# Side-chain replacements in a minibinder against a Fido domain-containing protein

The target was a Fido domain-containing protein from Eubacteriales.

Target sequence: MTALLDEYNAADKHDLHGLAKFHADYEAIHPFQDGNGRTGRLILFKECLKNDIIPFVINDSRKAEYYHALNTAQTKQDYSLLERFFREEQSEYRQQVEGFLPPVKE

Starting binder: HIEILRLTLEVDGRRFEFDFEVDRDLPDQTFFAKDPEAPVDIEAIRGEFRGGVYIFINIHFRRPIRSVRATARLGDREVSAESTNSRLALVIQ

The predicted pose of the binder on its target:
């Protein structure tokens, strides 16, 4: 845990790839069934905010897809499925909150 | 400064209210509300985003619902939304 946090905190800013890697590594350490990864997903939400990334919440209807992407990241170090999954959930969450937030600057 | 964030939910004809104490001097706050009698789990997250400070209110329903109307009030600010889904999000500044 401490080594993971130290490594993550050494960077000043993270993109979605960096967040996906951190999330997958965090969940590998804390594979709680009754918690079902709630703490890890909360941390992910808050780190999105800190990095100026539109946050998201994982929908129950896509839980199987999420677990597959998570497993692929953890076993093969291939984060592409998890990153795509996060971008899709982010798109849906943005639709819910877009009217409450300032316009995105590009 | 402490302000009260009030979340009012009308879920399938039943009314639930939740109050959260927001400390304006803290840049990062997370609030949880669980009520065994209510069909919801609420997570409110205060944080800085794109130059502003916002509270993101994520409302998760533990069972299917027919309708919800949610109103979040902080001081003289108010936001509302309606949903028929198992999840609803609000943002207030």
């Amino acid at each position: 845990m401490t080594a993971l946090l130290d490594e993550y905190n050494a960077a000043d800013k993270h993109d979605l790839h960096g967040l996906a890697k951190f999330h997958a590594d965090y969940e590998a350490i804390h594979p709680f069934q009754d918690g079902n990864g709630r703490t890890g997903r909360l941390i992910l939400f808050k780190e999105c905010l800190k990095n100026d990334i539109i946050p998201f919440v994982i929908n129950d209807s896509r839980k199987a897809e999420y677990y597959h992407a998570l497993n692929t990241a953890q076993t093969k170090q291939d984060y592409s499925l998890l990153e795509r999954f996060f971008r899709e959930e982010q798109s849906e969450y943005r639709q819910q909150v877009e009217g409450f937030l300032p316009p995105v600057k590009e | 400064h402490i302000e009260i964030l009030r979340l009012t939910l009308e879920v399938d004809g039943r009314r639930f209210e939740f109050d959260f104490e927001v400390d304006r001097d803290l840049p990062d706050q997370t609030f949880f509300a669980k009520d065994p009698e209510a069909p919801v789990d609420i997570e409110a997250i205060r944080g800085e985003f794109r130059g502003g400070v916002y509270i993101f209110i994520n409302i998760h329903f533990r069972r299917p619902i027919r309708s919800v109307r949610a109103t979040a009030r902080l001081g003289d600010r108010e936001v509302s939304a309606e949903s028929t889904n198992s999840r609803l999000a609000l943002v207030i500044q």

All structures were computer models, and all binding outcomes were predictions rather than measurements.

1. The first replacement was N to R at position 58 of the binder, where the asparagine lay against target V57 and Y93 and hydrogen-bonded to the latter. Predicted binding improved, and this variant became the current lead. The arginine kept only V57. Binder I45 reached target K46, but several other contacts disappeared, so the contacts did not explain the gain.

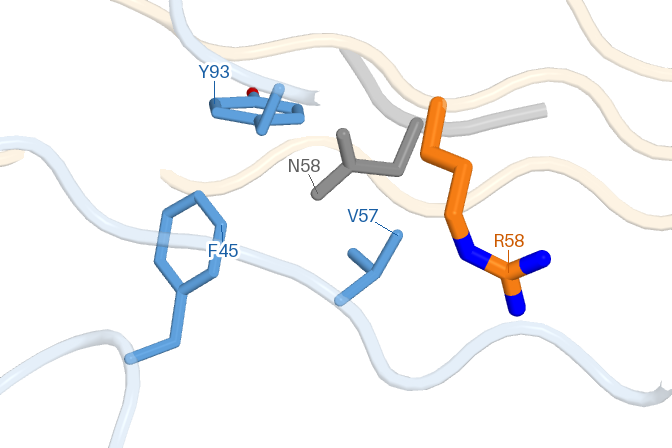
N to R at position 58 near target F45, V57 and Y93, with the old side chain gray, the new one orange and target residues blue. Throughout, dashed lines are the polar contacts of just the one model drawn; the discussion ignores those that don't recur across predictions.

2. Next came F to Y at position 32, whose ring rested on target R38. The variant was predicted to keep roughly the affinity of the current lead and was not retained. Tyrosine also met R38, suggesting that the hydroxyl added little, while binder T30 lost its hold on target L42 and K46.

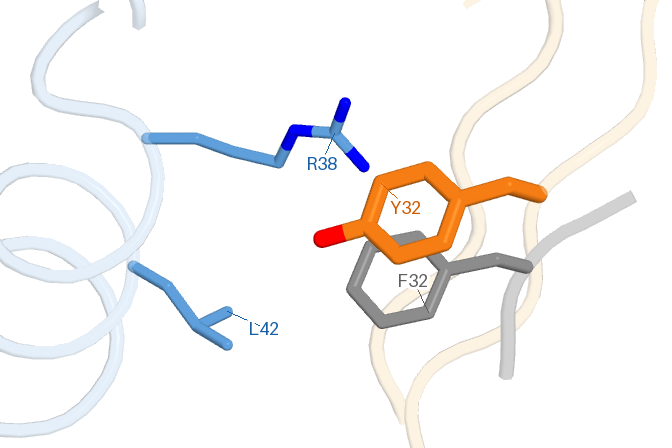
F to Y at position 32, with target R38 and L42.

3. This trial combined E to D at position 48, V to M at position 79 and A to P at position 89. The glutamate grazed target L49 and K50, the valine touched target F100, and the alanine touched target Q96. Predicted affinity went down, and the set was dropped. Aspartate grazed only L49, methionine kept F100, and proline added target V97, while binder L90 lost F100. Crowding around that ring was one possible cause, but no replacement was isolated.

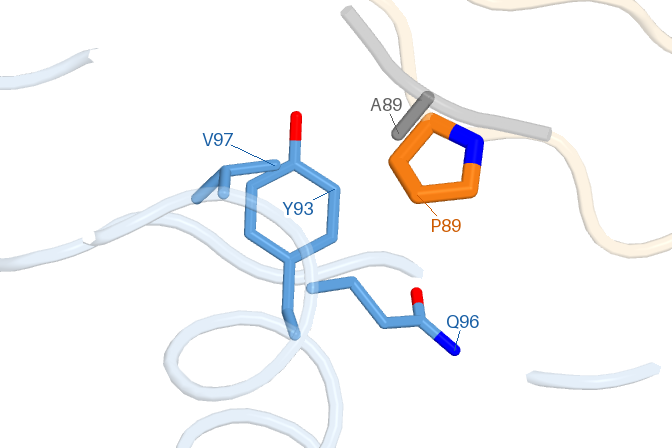
A to P at position 89, with target Y93, Q96 and V97.

4. Y to W at position 54 enlarged a ring lying against target L101 and P102. Predicted binding was essentially unaffected, so tyrosine stayed. Tryptophan met the same two loop residues, which the smaller ring probably covered well enough already. A salt bridge also appeared between binder R87 and target E89, without evident benefit.

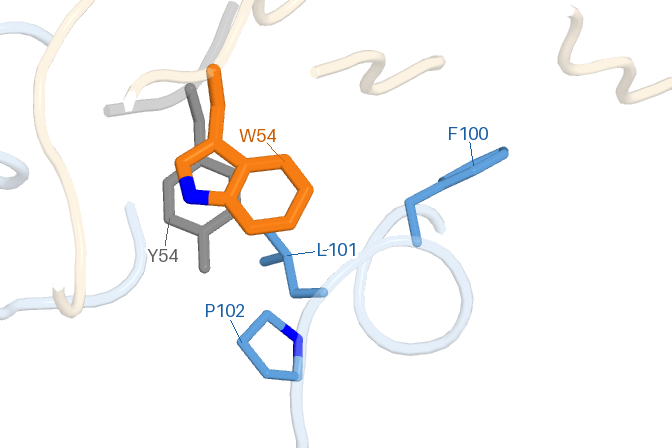
Y to W at position 54, with target F100, L101 and P102.

5. F to L at position 32 removed the ring that touched target R38. The variant was expected to bind about as well as the current lead, which remained in place. Leucine found no stable partner, while binder D41 formed a salt bridge with R38. Either the ring mattered little or the new charge pair compensated.

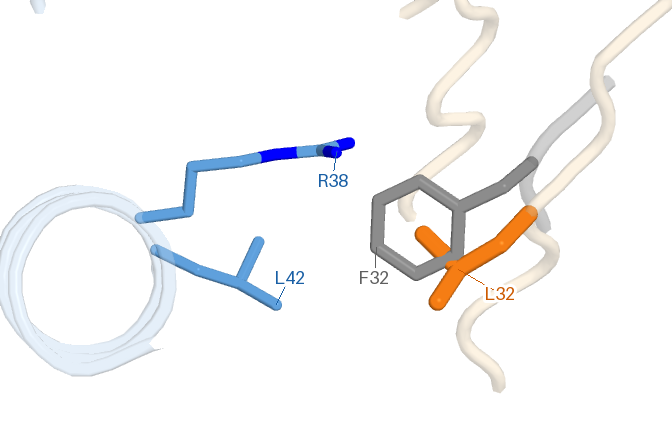
F to L at position 32, with target R38 and L42.

6. Three replacements came together: R to A at position 50, F to Y at position 56 and A to I at position 89. The arginine touched target D52 and hydrogen-bonded to it through its own backbone. The phenylalanine sat against target F45, L49 and Y93, and the alanine against target Q96. Computed affinity fell sharply, and the set was discarded. The variant could not be placed reliably on the target, leaving no contacts to interpret. A hydroxyl in the oily surroundings of position 56 was only one possible cause.

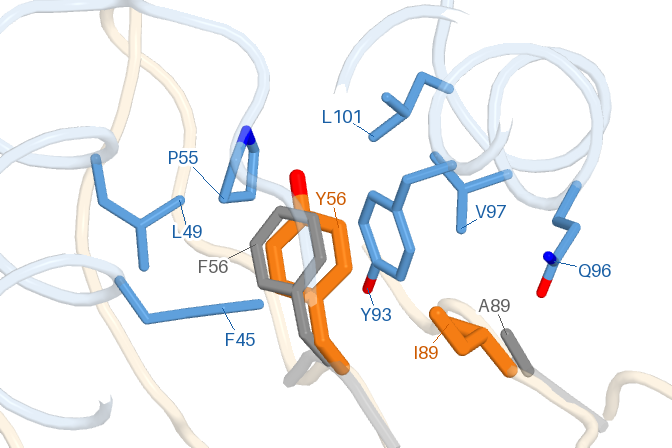
F to Y at position 56 and A to I at position 89, overlaid on the earlier design's pose, with target F45, L49, Y93 and Q96.

7. F to W at position 56 changed only the ring facing target F45, L49 and Y93. Modelled binding improved, making this the current lead. Tryptophan kept all three partners and reached target P55, V97 and L101 as well. Binder R58 also gained target F45, and binder A89 regained Y93. The broader indole probably filled the hydrophobic space between the target's helices more completely.

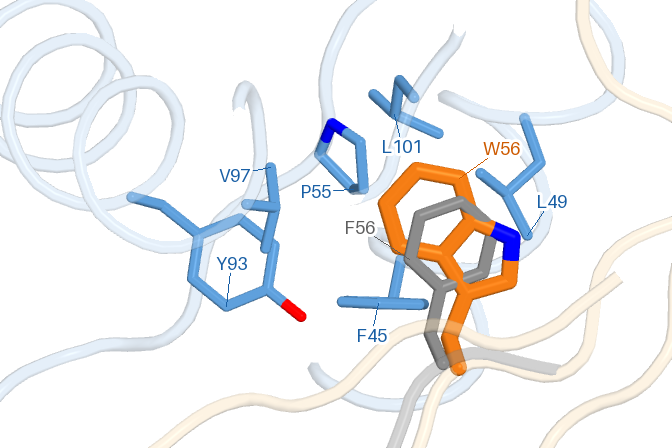
F to W at position 56, with target F45, L49, P55, Y93, V97 and L101.

8. This trial joined E to Q at position 43, R to N at position 58 and L to I at position 88. The arginine contacted target F45 and V57, while the glutamate and leucine only brushed target L42 and Q96, respectively. The variant was predicted to gain affinity and became the current lead. Asparagine kept the arginine's partners and restored the hydrogen bond to target Y93; the other two residues remained marginal. Binder H60 gained a hydrogen bond to target D60, and binder R87 one to the backbone of target I58. These bonds may have helped, but no single replacement could be credited, especially as arginine had outdone asparagine in trial 1.

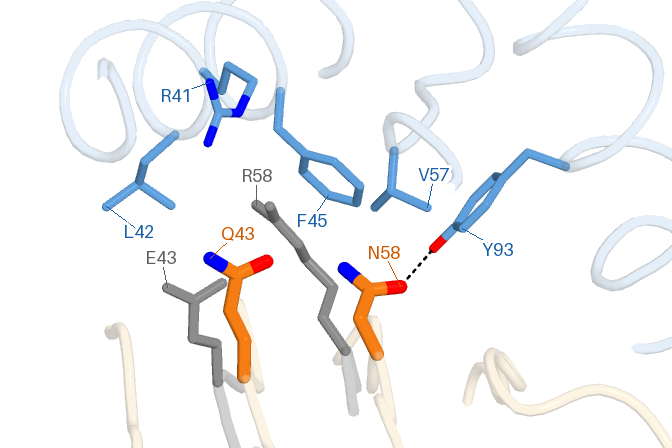
R to N at position 58 and E to Q at position 43, with target L42, F45, V57 and Y93.

9. A to V at position 89 altered a residue that touched target Y93 and Q96, its backbone hydrogen-bonding to the latter. Predicted affinity was about level, and alanine stayed. Valine added target V97, but the hydrogen bond was absent and binder N58 lost target F45, so gains and losses may have cancelled.

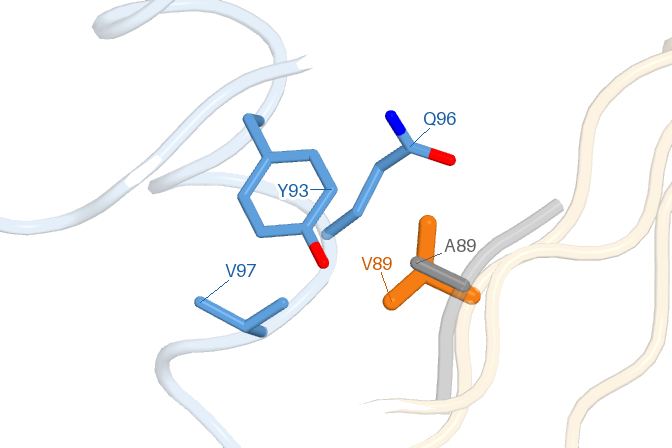
A to V at position 89, with target Y93, Q96 and V97.

10. L to I at position 90 reshaped a side chain resting on target F100. Modelled binding hardly changed, and leucine was kept. Isoleucine made the same contact, suggesting that either branching pattern suited this ring.

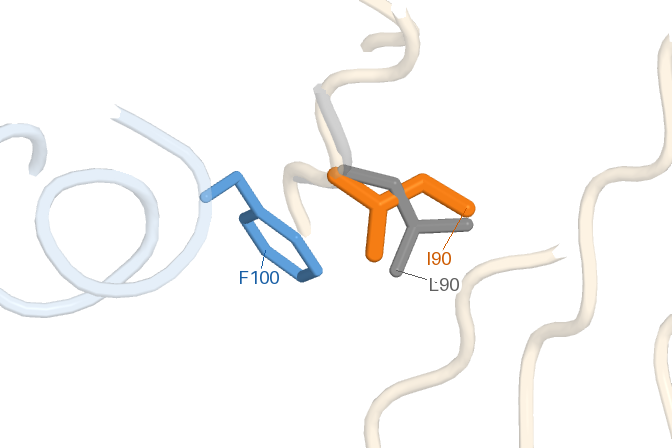
L to I at position 90, with target F100.

11. F to S at position 49 removed a ring spanning target L49, D52, I53 and I54. The variant was predicted to lose affinity and was set aside. Serine touched only target P102, and binder R50 lost its hydrogen bond to the D52 backbone. A small polar side chain presumably could not cover this largely hydrophobic patch.

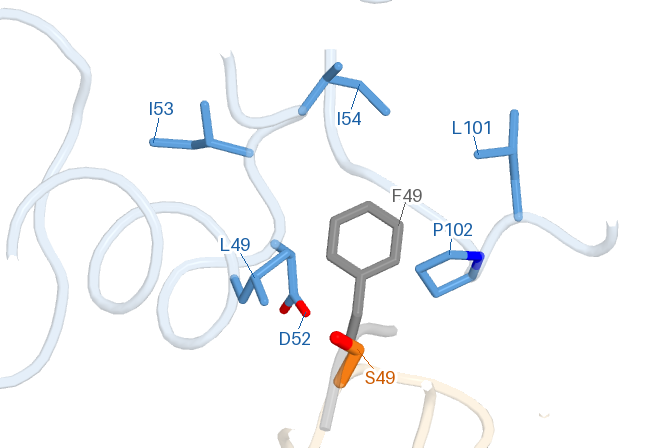
F to S at position 49, with target L49, D52, I53, I54 and P102.

12. Next were I to K at position 2, A to N at position 81 and R to S at position 87. The isoleucine had no lasting target contact, and the alanine skimmed target F100. The arginine hydrogen-bonded to the target's I58 backbone, touched its N59 and formed a salt bridge with its D60. Computed affinity was roughly flat, and none was adopted. Lysine found no partner, asparagine settled against F100, and serine only grazed target N59 and Q96. The arginine's bonds thus seemed dispensable, unless other gains masked their loss.

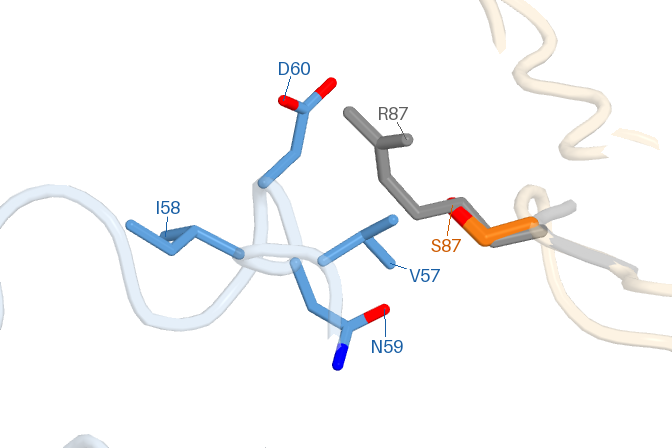
R to S at position 87, with target V57, I58, N59 and D60.

13. This trial made N to I at position 58, V to L at position 79 and V to W at position 91. The asparagine contacted target F45, V57 and Y93. Both valines touched target F100, and the one at 91 also met target V97. Predicted binding suffered badly, and the current lead stood. Isoleucine lost Y93 and the hydrogen bond to it, leucine lost F100, and tryptophan kept the valine's partners. Binder Y54 and W56 lost target L101 and V97, respectively, hinting that added bulk had disturbed the central packing.

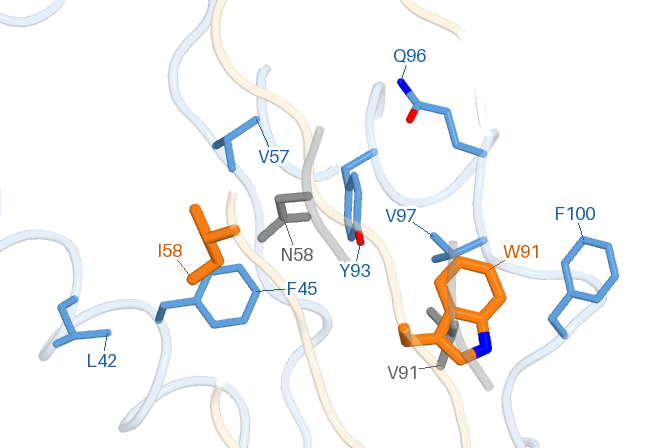
V to W at position 91 and N to I at position 58, with target F45, V57, Y93, V97 and F100.

14. F to M at position 49 came with R to H at position 50 and N to Y at position 58. The old residues engaged, in turn, the target's patch from L49 to I54, its D52, and its F45, V57 and Y93. The variant was expected to lose affinity and was not kept. Methionine held only target D52 and I53, and histidine lost the bond to the D52 backbone. Tyrosine made broader contacts, including a hydrogen bond to the backbone of target P55, but binder W56 lost Y93. The losses apparently outweighed the additions.

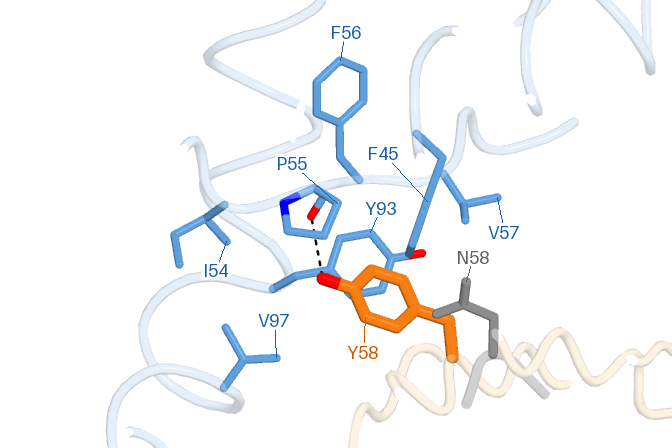
N to Y at position 58, with target F45, P55, F56, V57, Y93 and V97.

15. Q to L at position 43 accompanied W to Y at position 56 and N to L at position 58. The glutamine brushed target L42, the tryptophan spanned the target's hydrophobic surface from F45 to L101, and the asparagine hydrogen-bonded to target Y93. Predicted affinity dropped steeply, and the set was rejected. Binder L43 settled against L42, but tyrosine reached only target F45 and L49, and binder L58 lost Y93. Poorer central packing was a likely cause, though the replacements were not separated.

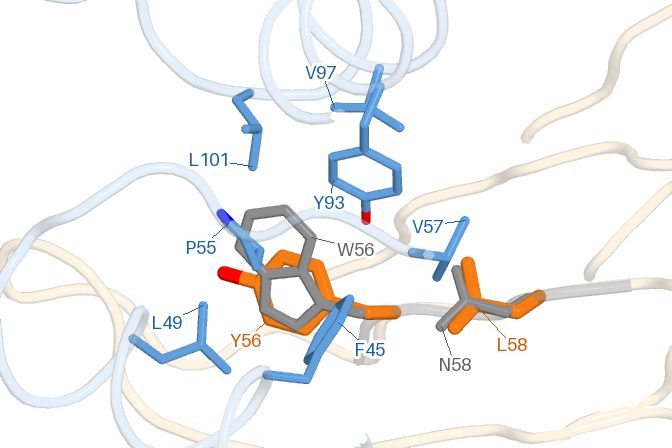
W to Y at position 56 and N to L at position 58, with target F45, L49, V57, Y93 and L101.

16. A to P at position 89 was now tried alone, where alanine touched target Y93 and hydrogen-bonded to target Q96. Computed binding was largely unaffected, and alanine remained. Proline, which has no backbone NH, lost that bond but added target V97, perhaps an even trade. This cast some suspicion on its companions in trial 3, although the surrounding sequence had since changed.

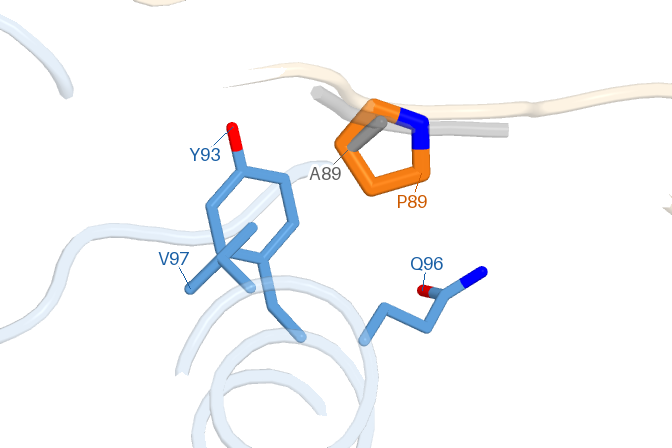
A to P at position 89, with target Y93, Q96 and V97.

17. F to Y at position 49 added a hydroxyl to the ring covering target L49, D52, I53 and I54. The variant was predicted to hold about the same affinity, so phenylalanine stayed. Tyrosine preserved all four contacts, supporting the idea that the aromatic ring was what mattered here.

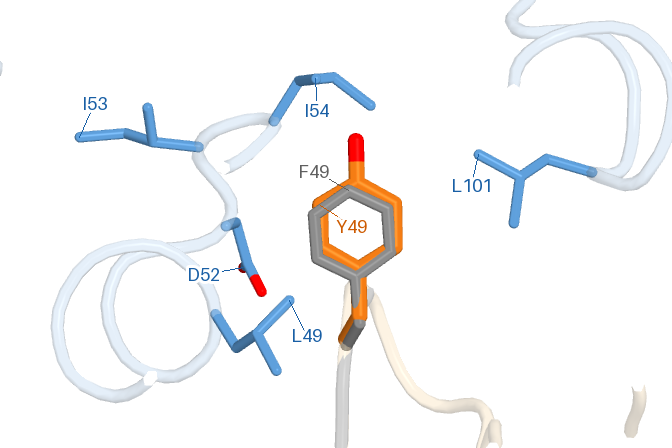
F to Y at position 49, with target L49, D52, I53 and I54.

The best design came from trial 8 and was predicted to bind far better than the start. It carried E to Q at position 43, F to W at position 56 and L to I at position 88, with position 58 back at asparagine.

Final binder: HIEILRLTLEVDGRRFEFDFEVDRDLPDQTFFAKDPEAPVDIQAIRGEFRGGVYIWINIHFRRPIRSVRATARLGDREVSAESTNSRIALVIQ

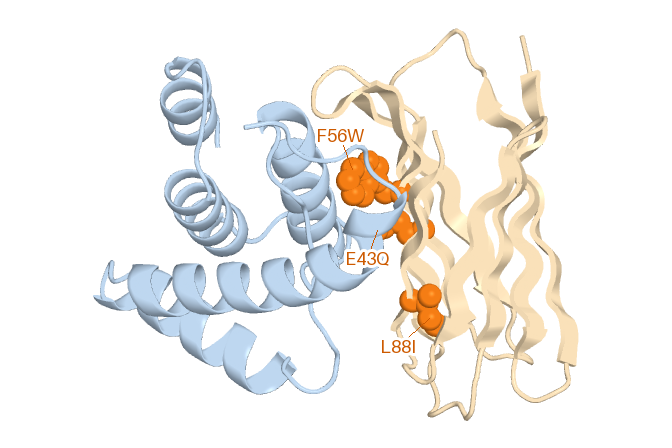
The final complex, with the target pale blue, the binder pale orange and side chains that differ from the start as orange spheres.

The predictions favored a binder whose strands laid aromatic side chains on the target's hydrophobic surface. The clearest preferences were tryptophan at position 56, against target F45, L49, P55, Y93, V97 and L101, and phenylalanine or tyrosine at position 49, against target L49 and the D52 to I54 loop. Around these, the best design used Y54 to cover target L101 and P102, and modest aliphatic residues at 79, 90 and 91 to meet target F100. Binder R50 hydrogen-bonded to target D52, and position 58 did well with polar asparagine or arginine. Positions 32, 54, 89 and 90 tolerated the single replacements tried, without benefit.

The predictions argued against a small polar residue at 49. They also disfavored combinations containing tyrosine at 56, larger residues at 79 or 91, replacements of binder R50, or isoleucine, leucine or tyrosine at 58, though none of these was tested alone.